# Side-chain swaps in a minibinder against a bacterial acyl-CoA dehydrogenase

The target was a bacterial acyl-CoA dehydrogenase.

Target sequence: MDESDRVGEEGMGFLNVMYNFEMERLINAARSTGFAECAFEDAARYANQRIAFGKPIGHNQMIQEKLALMAIKIENMRNMVLKVAWQADREESLRTSAALAKLYCARTAMEVIDDAIQIMGGLGYTDEARVSRFWRDVRCERIGGGTDEIMIYVAGRQILKDYQNK

Starting minibinder: SEIFREFFDELENNASSIADVIEIVIKYSPYFDVDDDDYRDSDYYNEVALFVLRPLYFGRFDDDDRSDLRRIFRRFLR

In silico complex, binder last:
Amino acid sequence: MDESDRVGEEGMGFLNVMYNFEMERLINAARSTGFAECAFEDAARYANQRIAFGKPIGHNQMIQEKLALMAIKIENMRNMVLKVAWQADREESLRTSAALAKLYCARTAMEVIDDAIQIMGGLGYTDEARVSRFWRDVRCERIGGGTDEIMIYVAGRQILKDYQNK
Amino acid sequence: SEIFREFFDELENNASSIADVIEIVIKYSPYFDVDDDDYRDSDYYNEVALFVLRPLYFGRFDDDDRSDLRRIFRRFLR
Repeated sequence: MDESDRVGEEGMGFLNVMYNFEMERLINAARSTGFAECAFEDAARYANQRIAFGKPIGHNQMIQEKLALMAIKIENMRNMVLKVAWQADREESLRTSAALAKLYCARTAMEVIDDAIQIMGGLGYTDEARVSRFWRDVRCERIGGGTDEIMIYVAGRQILKDYQNK
Repeated sequence: SEIFREFFDELENNASSIADVIEIVIKYSPYFDVDDDDYRDSDYYNEVALFVLRPLYFGRFDDDDRSDLRRIFRRFLR
């Protein structure tokens, strides 16, 4: 290993710490988004297939409202996550945006998954239904991978700093 | 698992940017724990993604990186 490799490895150690924080937040937000999309698709598919009162439950206006609001939330999650990824590709700072994406996507994914479980009724609560596992998986990410409080602190502190000089 | 192999192959062959990797993570996330017999092994999906993201963030993901990726994660490709 030549001297340039040794210097790169030492600098890479520091950058790996910074990289791990921000990239893990981005990956967690992406995972939350993927779980929410799959839960939404399962619920929409179920709503077209499950018959109640002579027709698919998707004809029920309350089910339609849930699906529409879930779709809005998924669009927002996806746009936020991919914007952070785009910022990373452009070498822009991720400190605020990755924290916001993790915070928003984890909270919002649980809302989408909970609505998916509600649409699917008793089937949605079974261990055999993957939507119930998605809820547990996202919940665990909020506890184990940098809490909401940490994300709020990281983003909030940087926002205050940004507007201190304006 | 078959899902892990598909995920790995897509990262190895199709990830040219951080946005590409994140799209792949979104696509495969719902399946990371479904096909595993041991929930703890699903963490390797994140490790593979982080391994690919590192050279993309600091430079380029090249054929030396692809060779290292295969070597490091070989036991999960069975």

All structures and binding effects described here were computed, not measured.

## Trial 1: Ala19 to Val, Ser29 to Ala

With valine in place of Ala19 and alanine in place of Ser29 in the binder, predicted binding was about the same. Val19 kept a backbone hydrogen bond to target Asp89 and added packing on Ala85 and Trp86. Ala29 reached target Gly34 as well as Arg31. The extra contacts brought no clear benefit, and the starting design was retained.

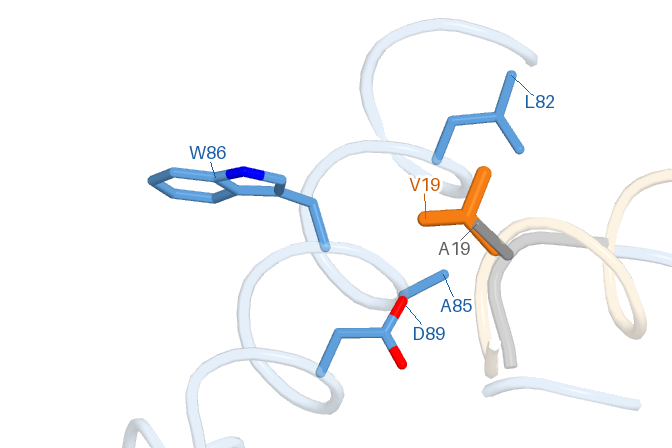
Valine in place of Ala19 near target Ala85, Trp86 and Asp89, with the old side chain gray, the new one orange and target residues blue. Dashes in these pictures mark polar contacts in a single prediction; the discussion ignores those that don't recur across predictions.

## Trial 2: Glu23 to Tyr, Asn46 to Asp

Tyrosine in place of Glu23 and aspartate in place of Asn46 made predicted binding weaker. Glu23, in the binder's second helix, had formed a salt bridge with target Arg78 and packed on Leu82; uncharged tyrosine only grazed both. Asp46 gained a salt bridge to target Arg31, which apparently could not compensate.

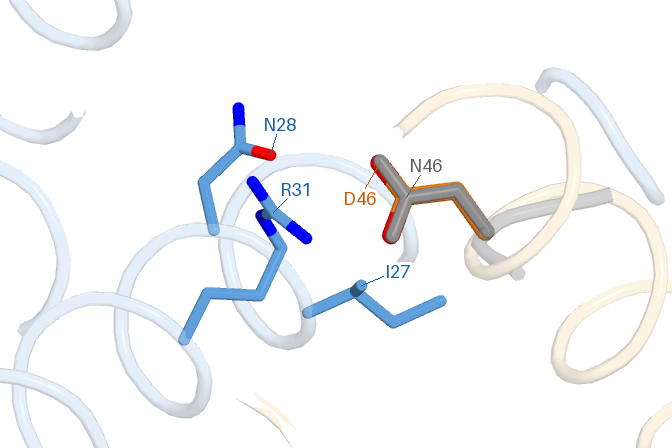
Aspartate in place of Asn46, near target Ile27, Asn28 and Arg31.

## Trial 3: Pro30 to Phe, Arg54 to Phe

Computed binding went down sharply with phenylalanine in place of both Pro30 and Arg54. The compact proline had rested on target Gly34, Cys38 and Phe134, and the larger ring lost Gly34. Phe54 gave up arginine's hydrogen bonds to target Asn16 and Tyr19, along with its packing on Tyr19. Either loss could have mattered.

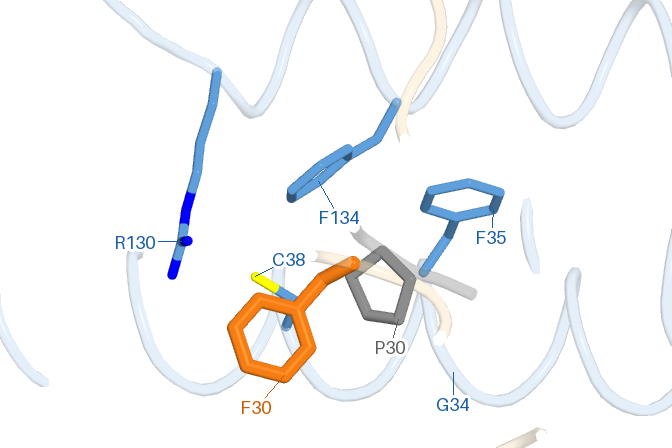
Phenylalanine in place of Pro30, near target Gly34, Cys38 and Phe134.

## Trial 4: Ile22 to Met, Phe73 to Tyr

With methionine in place of Ile22 and tyrosine in place of Phe73, predicted affinity rose. Met22 kept isoleucine's contacts with target Leu26, Ala30 and Ala85 and added Ile27 and Val81, suggesting that a longer, flexible chain suited this hydrophobic patch. Tyr73 packed on target Phe14 and Leu15, where phenylalanine had made no lasting contact.

The binder also shifted: its Phe32 gained a backbone hydrogen bond to target Arg31, while its Leu50 and Leu53 left target Ile27. Neither swap could be credited alone, and both were carried forward in the best design so far.

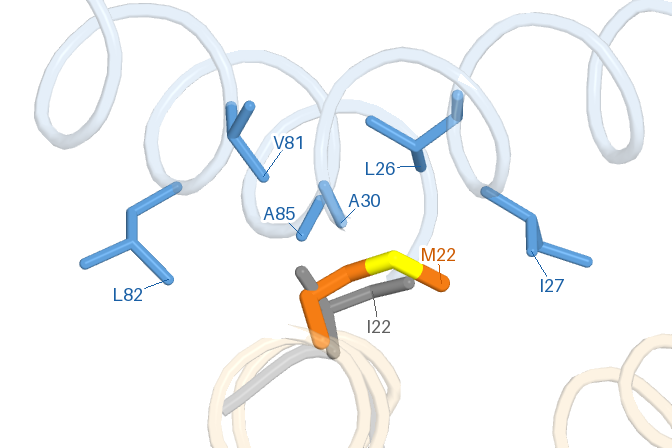
Methionine in place of Ile22, among target Leu26, Ile27, Ala30, Val81 and Ala85.

## Trial 5: Glu23 to Leu, Arg54 to Ile

The modelled interaction got weaker with leucine in place of Glu23 and isoleucine in place of Arg54. Leucine still packed on target Leu82 but could not pair with Arg78, and the binder moved. Position 54 had no steady contact before or after, making the missing salt bridge the likelier cause.

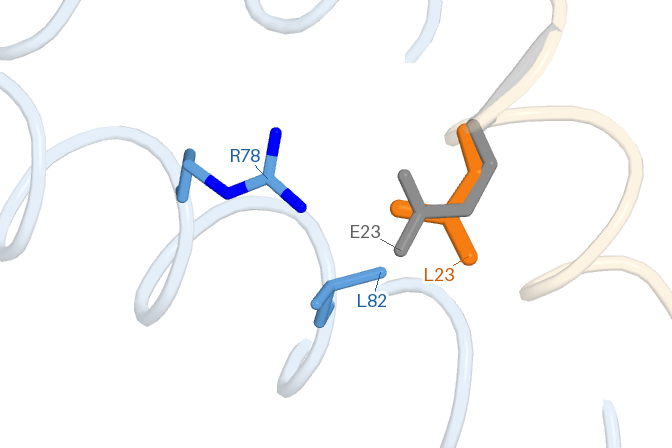
Leucine in place of Glu23, beside target Arg78 and Leu82.

## Trial 6: Ile18 to Leu, Tyr44 to Trp

A design with leucine in place of Ile18 and tryptophan in place of Tyr44 was expected to be a weaker binder. Leu18 kept target Ala85 and the backbone hydrogen bond to Asp89, but traded packing on Ala88 and Asp89 for Met23 and Leu26. Trp44 lost tyrosine's faint contacts with target Ile27 and Arg31. The binder's Val25 and Phe32 also slipped off that arginine.

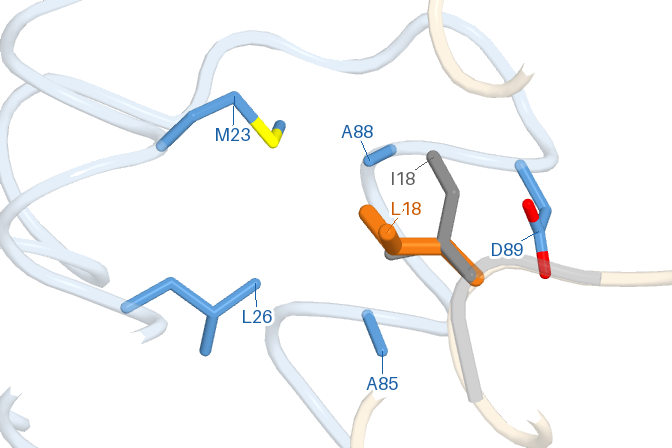
Leucine in place of Ile18, near target Met23, Leu26, Ala85 and Asp89.

## Trial 7: Asn46 to Leu, Leu77 to Met

Leucine in place of Asn46 and methionine in place of Leu77 lowered predicted affinity. Neither original residue had held the target, and only Leu46 gained a contact, with target Ile27. The binder shifted, pulling its Val25 and Phe32 from target Arg31 and its Ile26 from Gly34. These losses may have outweighed the new hydrophobic packing.

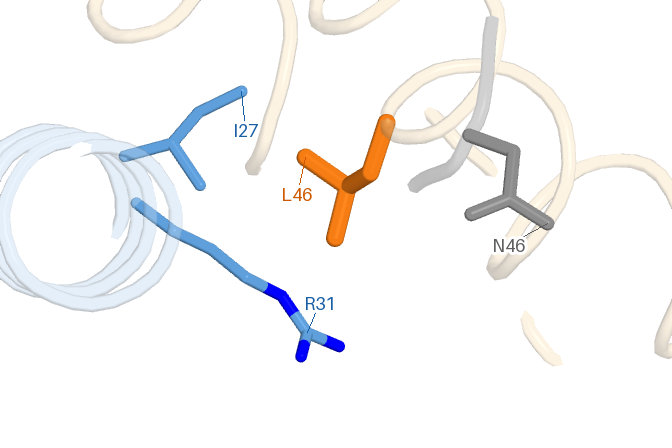
Leucine in place of Asn46 near target Ile27 and Arg31, with the old binder laid onto the new pose.

## Trial 8: Val48 to Leu, Tyr73 to Lys

Computed binding went down with leucine in place of Val48 and lysine in place of Tyr73. Leu48 packed on target Ile27, as valine had. Lys73 lost the ring's contacts with target Phe14 and Leu15, a greasy surface with little to offer a charged side chain. The pose changed too, breaking the salt bridge between binder Asp35 and target Arg136.

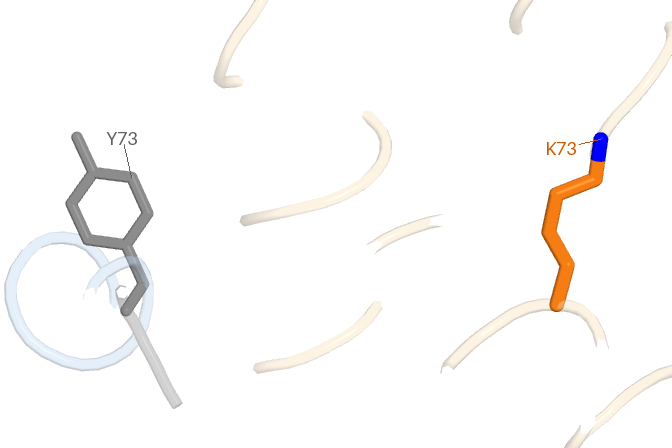
Lysine in place of Tyr73, with the old binder laid onto the new pose and no target residue close enough to draw.

## Trial 9: Glu23 to Val, Tyr73 to Trp

Given valine in place of Glu23 and tryptophan in place of Tyr73, predicted binding was weaker. Short, uncharged valine hardly reached target Arg78 or Leu82. Trp73 lay on target Asn20 and Met23 instead of Phe14 and Leu15 as the binder moved, so the bigger ring did not preserve tyrosine's placement.

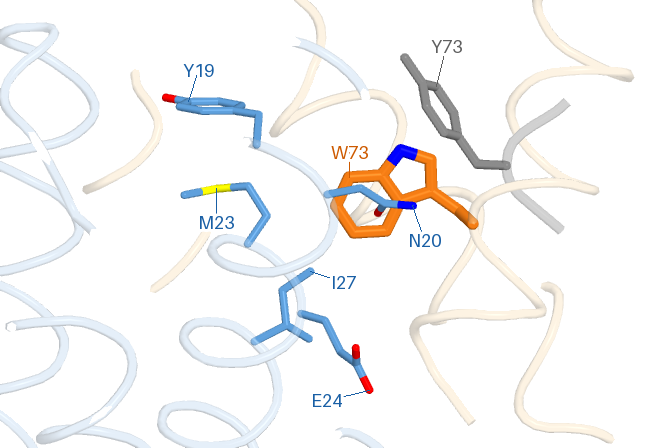
Tryptophan in place of Tyr73 near target Asn20 and Met23, with the old binder laid onto the new pose.

## Trial 10: Met22 to Gln, Leu50 to Phe

Predicted affinity fell steeply with glutamine in place of Met22 and phenylalanine in place of Leu50. The binder could not be placed reliably, so its new contacts were unknown. Leu50 had made no steady contact, whereas Met22 had filled the hydrophobic patch around target Leu26 and Val81. Burying a polar amide there would plausibly be costly, though Phe50 may have contributed.

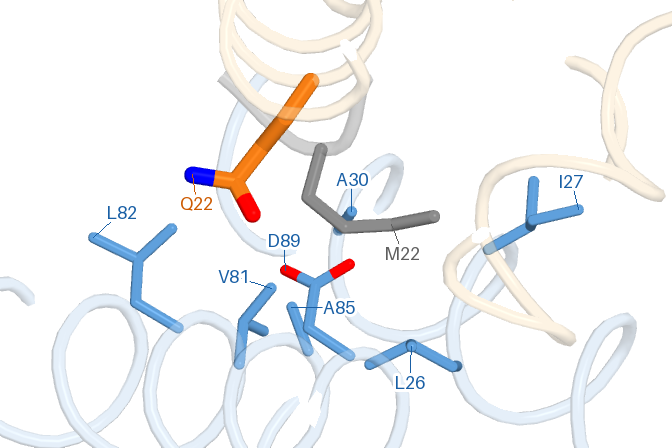
Glutamine in place of Met22 near target Leu26, Val81 and Ala85, with the variant laid onto the earlier design's pose.

## Trial 11: Ser29 to His, Arg75 to Glu

Histidine in place of Ser29 and glutamate in place of Arg75 made the modelled interaction much weaker. His29 kept serine's contact with target Arg31 and added Phe35, while position 75 stayed off the interface. Binder Met22, Ile26 and Phe32 all lost contacts, perhaps because the bulkier ring displaced the second helix.

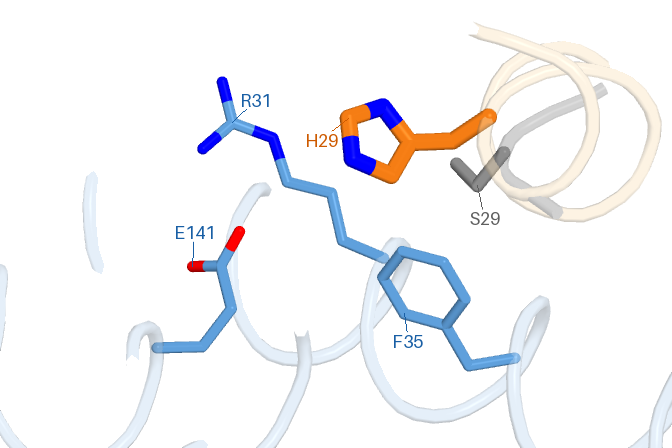
Histidine in place of Ser29, near target Arg31, Phe35 and Glu141.

## Trial 12: Ile18 to Ala, Val34 to Ser

With alanine in place of Ile18 and serine in place of Val34, predicted binding was stronger. Ala18 gave up packing on target Ala88 and Asp89 but retained Ala85 and the backbone hydrogen bond to Asp89. In a binder loop, Val34 had only brushed the target, whereas Ser34 hydrogen-bonded to target Asp137. A hydroxyl suits a carboxylate, which may explain the gain, although the swaps were not tested separately.

Binder Tyr45 also gained packing on target Arg31, while binder Ala19, Met22 and Asp35 lost contacts. Both swaps joined Met22 and Tyr73 in the best design so far.

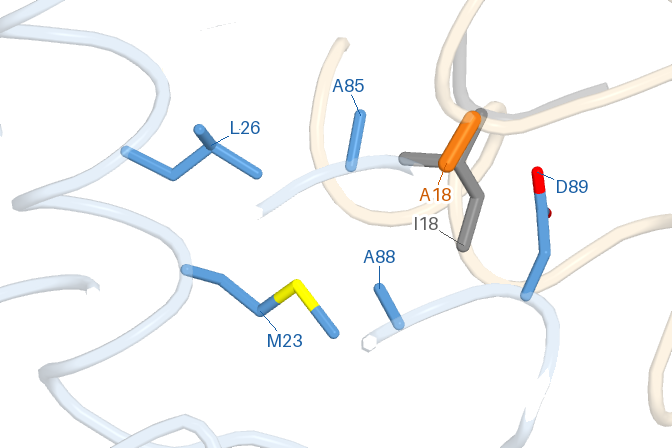
Alanine in place of Ile18, near target Ala85, Ala88 and Asp89.

## Trial 13: Ile26 to Leu, Val48 to Leu

Computed binding went down a long way with leucine in place of both Ile26 and Val48. Leu26 held target Ala30 and Thr33 but lost Gly34, as did binder Pro30 in the shifted pose. Leu48 no longer reached target Ile27. Both swaps preserved hydrophobicity, so side-chain shape probably mattered.

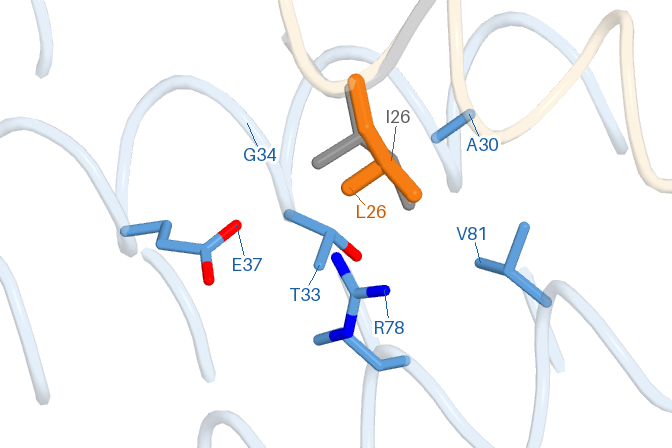
Leucine in place of Ile26, near target Ala30, Thr33 and Gly34.

## Trial 14: Tyr39 to Leu, Phe76 to Trp

Leucine in place of Tyr39 and tryptophan in place of Phe76 gave a design expected to be a weaker binder. Tyr39 had packed on target Arg31, which leucine scarcely reached. Aromatic rings can lie favorably against arginine, and losing this one was the likelier cause, since neither residue at position 76 engaged the target.

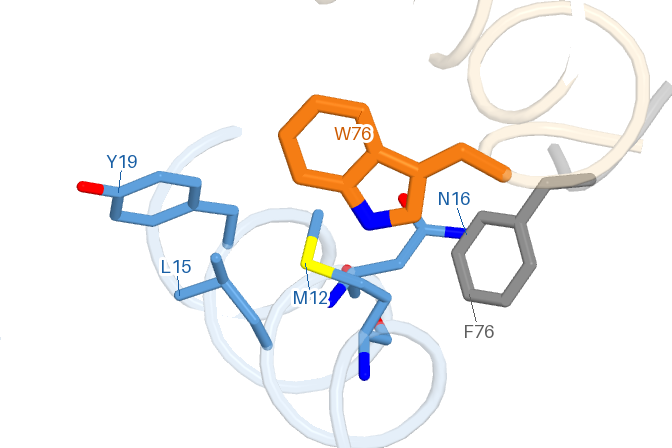
Tryptophan in place of Phe76 near target Leu15, Asn16 and Tyr19, with the old binder laid onto the new pose.

## Trial 15: Glu23 to Phe, Tyr57 to Leu

With phenylalanine in place of Glu23 and leucine in place of Tyr57, predicted affinity fell sharply. Phe23 lost the salt bridge to target Arg78, and Leu57 lost tyrosine's packing on target Phe14. The binder moved, drawing its Tyr45 away from target Glu24 and Asn28. Removing two separate anchors may explain the size of the drop.

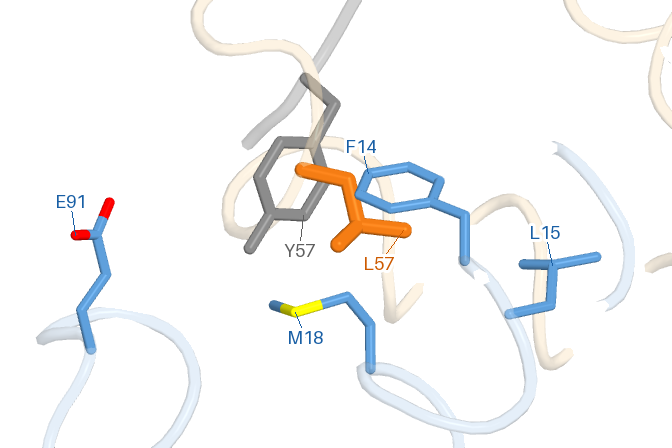
Leucine in place of Tyr57, near target Phe14, Leu15 and Met18.

## Trial 16: Ser29 to Ala, Tyr57 to Lys

The modelled interaction got far weaker with alanine in place of Ser29 and lysine in place of Tyr57. Ala29 added target Gly34 to its Arg31 contact, but binder Pro30 lost Gly34 as the pose changed. Lys57 left target Phe14 for Tyr19, possibly a poor exchange for contact between aromatic side chains.

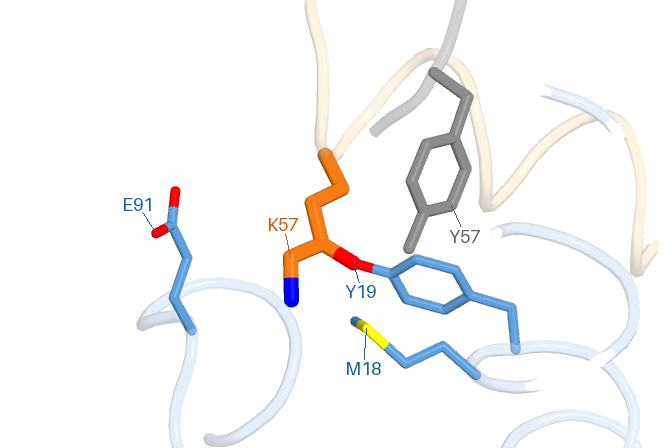
Lysine in place of Tyr57 near target Met18, Tyr19 and Glu91, with the old binder laid onto the new pose.

## Trial 17: Ser29 to Ala, Ser42 to Ala

Alanine in place of both Ser29 and Ser42 left predicted binding much weaker. Ala29 again touched target Arg31 and Gly34, and position 42 made no steady contact either way. Binder Val25, Pro30 and Asp33 lost packing as the pose shifted. Ala29 had been tolerated alongside Val19 in the starting design, so its effect may depend on context; its own contacts did not explain the drop.

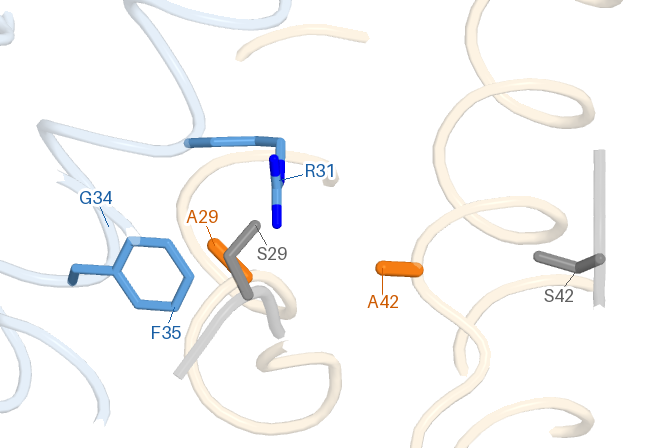
Alanine in place of Ser29 and Ser42, with target Arg31, Gly34 and Phe35.

## Trial 18: Ala19 to Val, Tyr57 to His

Computed binding went down greatly with valine in place of Ala19 and histidine in place of Tyr57. Val19 packed on target Ala85 and Trp86 and regained the backbone hydrogen bond to Asp89. His57 left target Phe14, packing on Tyr19 and Glu91 and hydrogen-bonding to the Ala88 backbone. Binder Val25 and Tyr44 lost target Arg31, so the new contacts may have come at the cost of a better pose.

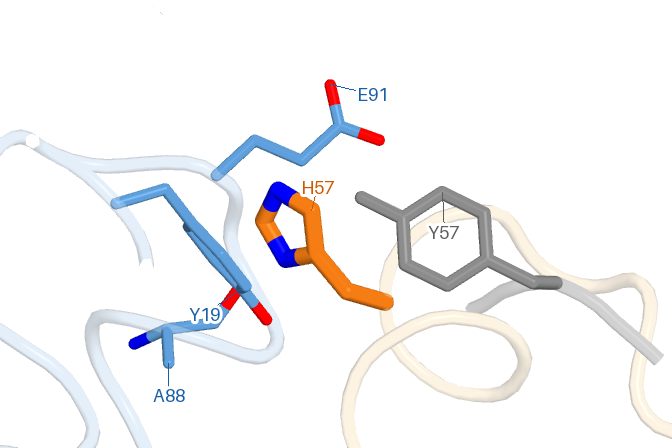
Histidine in place of Tyr57 near target Tyr19, Ala88 and Glu91, with the old binder laid onto the new pose.

## The resulting design

The best design overall came from trial 12 and carried Ala18, Met22, Ser34 and Tyr73. Its predicted binding was far stronger than that of the start, and its interface was modelled with confidence.

Final sequence: SEIFREFFDELENNASSAADVMEIVIKYSPYFDSDDDDYRDSDYYNEVALFVLRPLYFGRFDDDDRSDLRRIYRRFLR

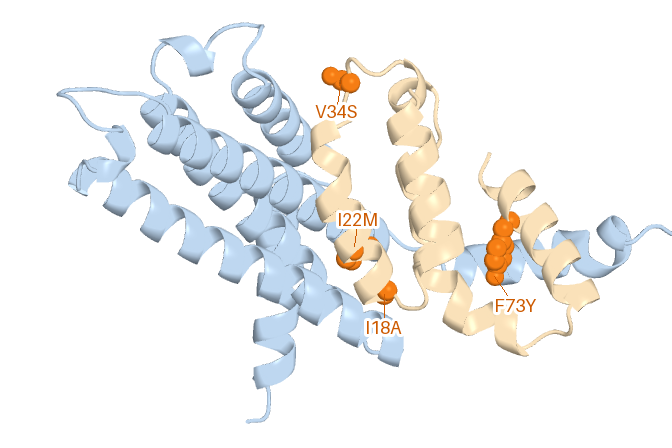
The final complex, with the target pale blue, the binder pale orange and side chains that differ from the start as orange spheres.

## What this target wants from a binder

The predictions favored a closely fitted second helix. That meant a flexible hydrophobe at binder position 22 against target Leu26, Ile27, Val81 and Ala85, and glutamate at 23 to pair with target Arg78. Binder Ile26, Ser29 and Pro30 fitted the stretch around target Ala30, Arg31 and Gly34, and alanine sufficed at position 18.

Beyond that helix, they favored a small hydrogen-bond donor at binder position 34 for target Asp137, valine at 48 on target Ile27, and tyrosines at 39, 44 and 45 around target Arg31. Binder Tyr57 supplied aromatic packing on target Phe14. Tyr73 was also favored, although it was not among the final interface contacts.

Because swaps came in pairs, these preferences remained inferences. The predictions argued against removing the charge at binder position 23, putting a polar residue at 22, adding bulk at 29, 30 or 48, and replacing Tyr57. New contacts seldom helped when established ones around target Arg31 and Gly34 were lost.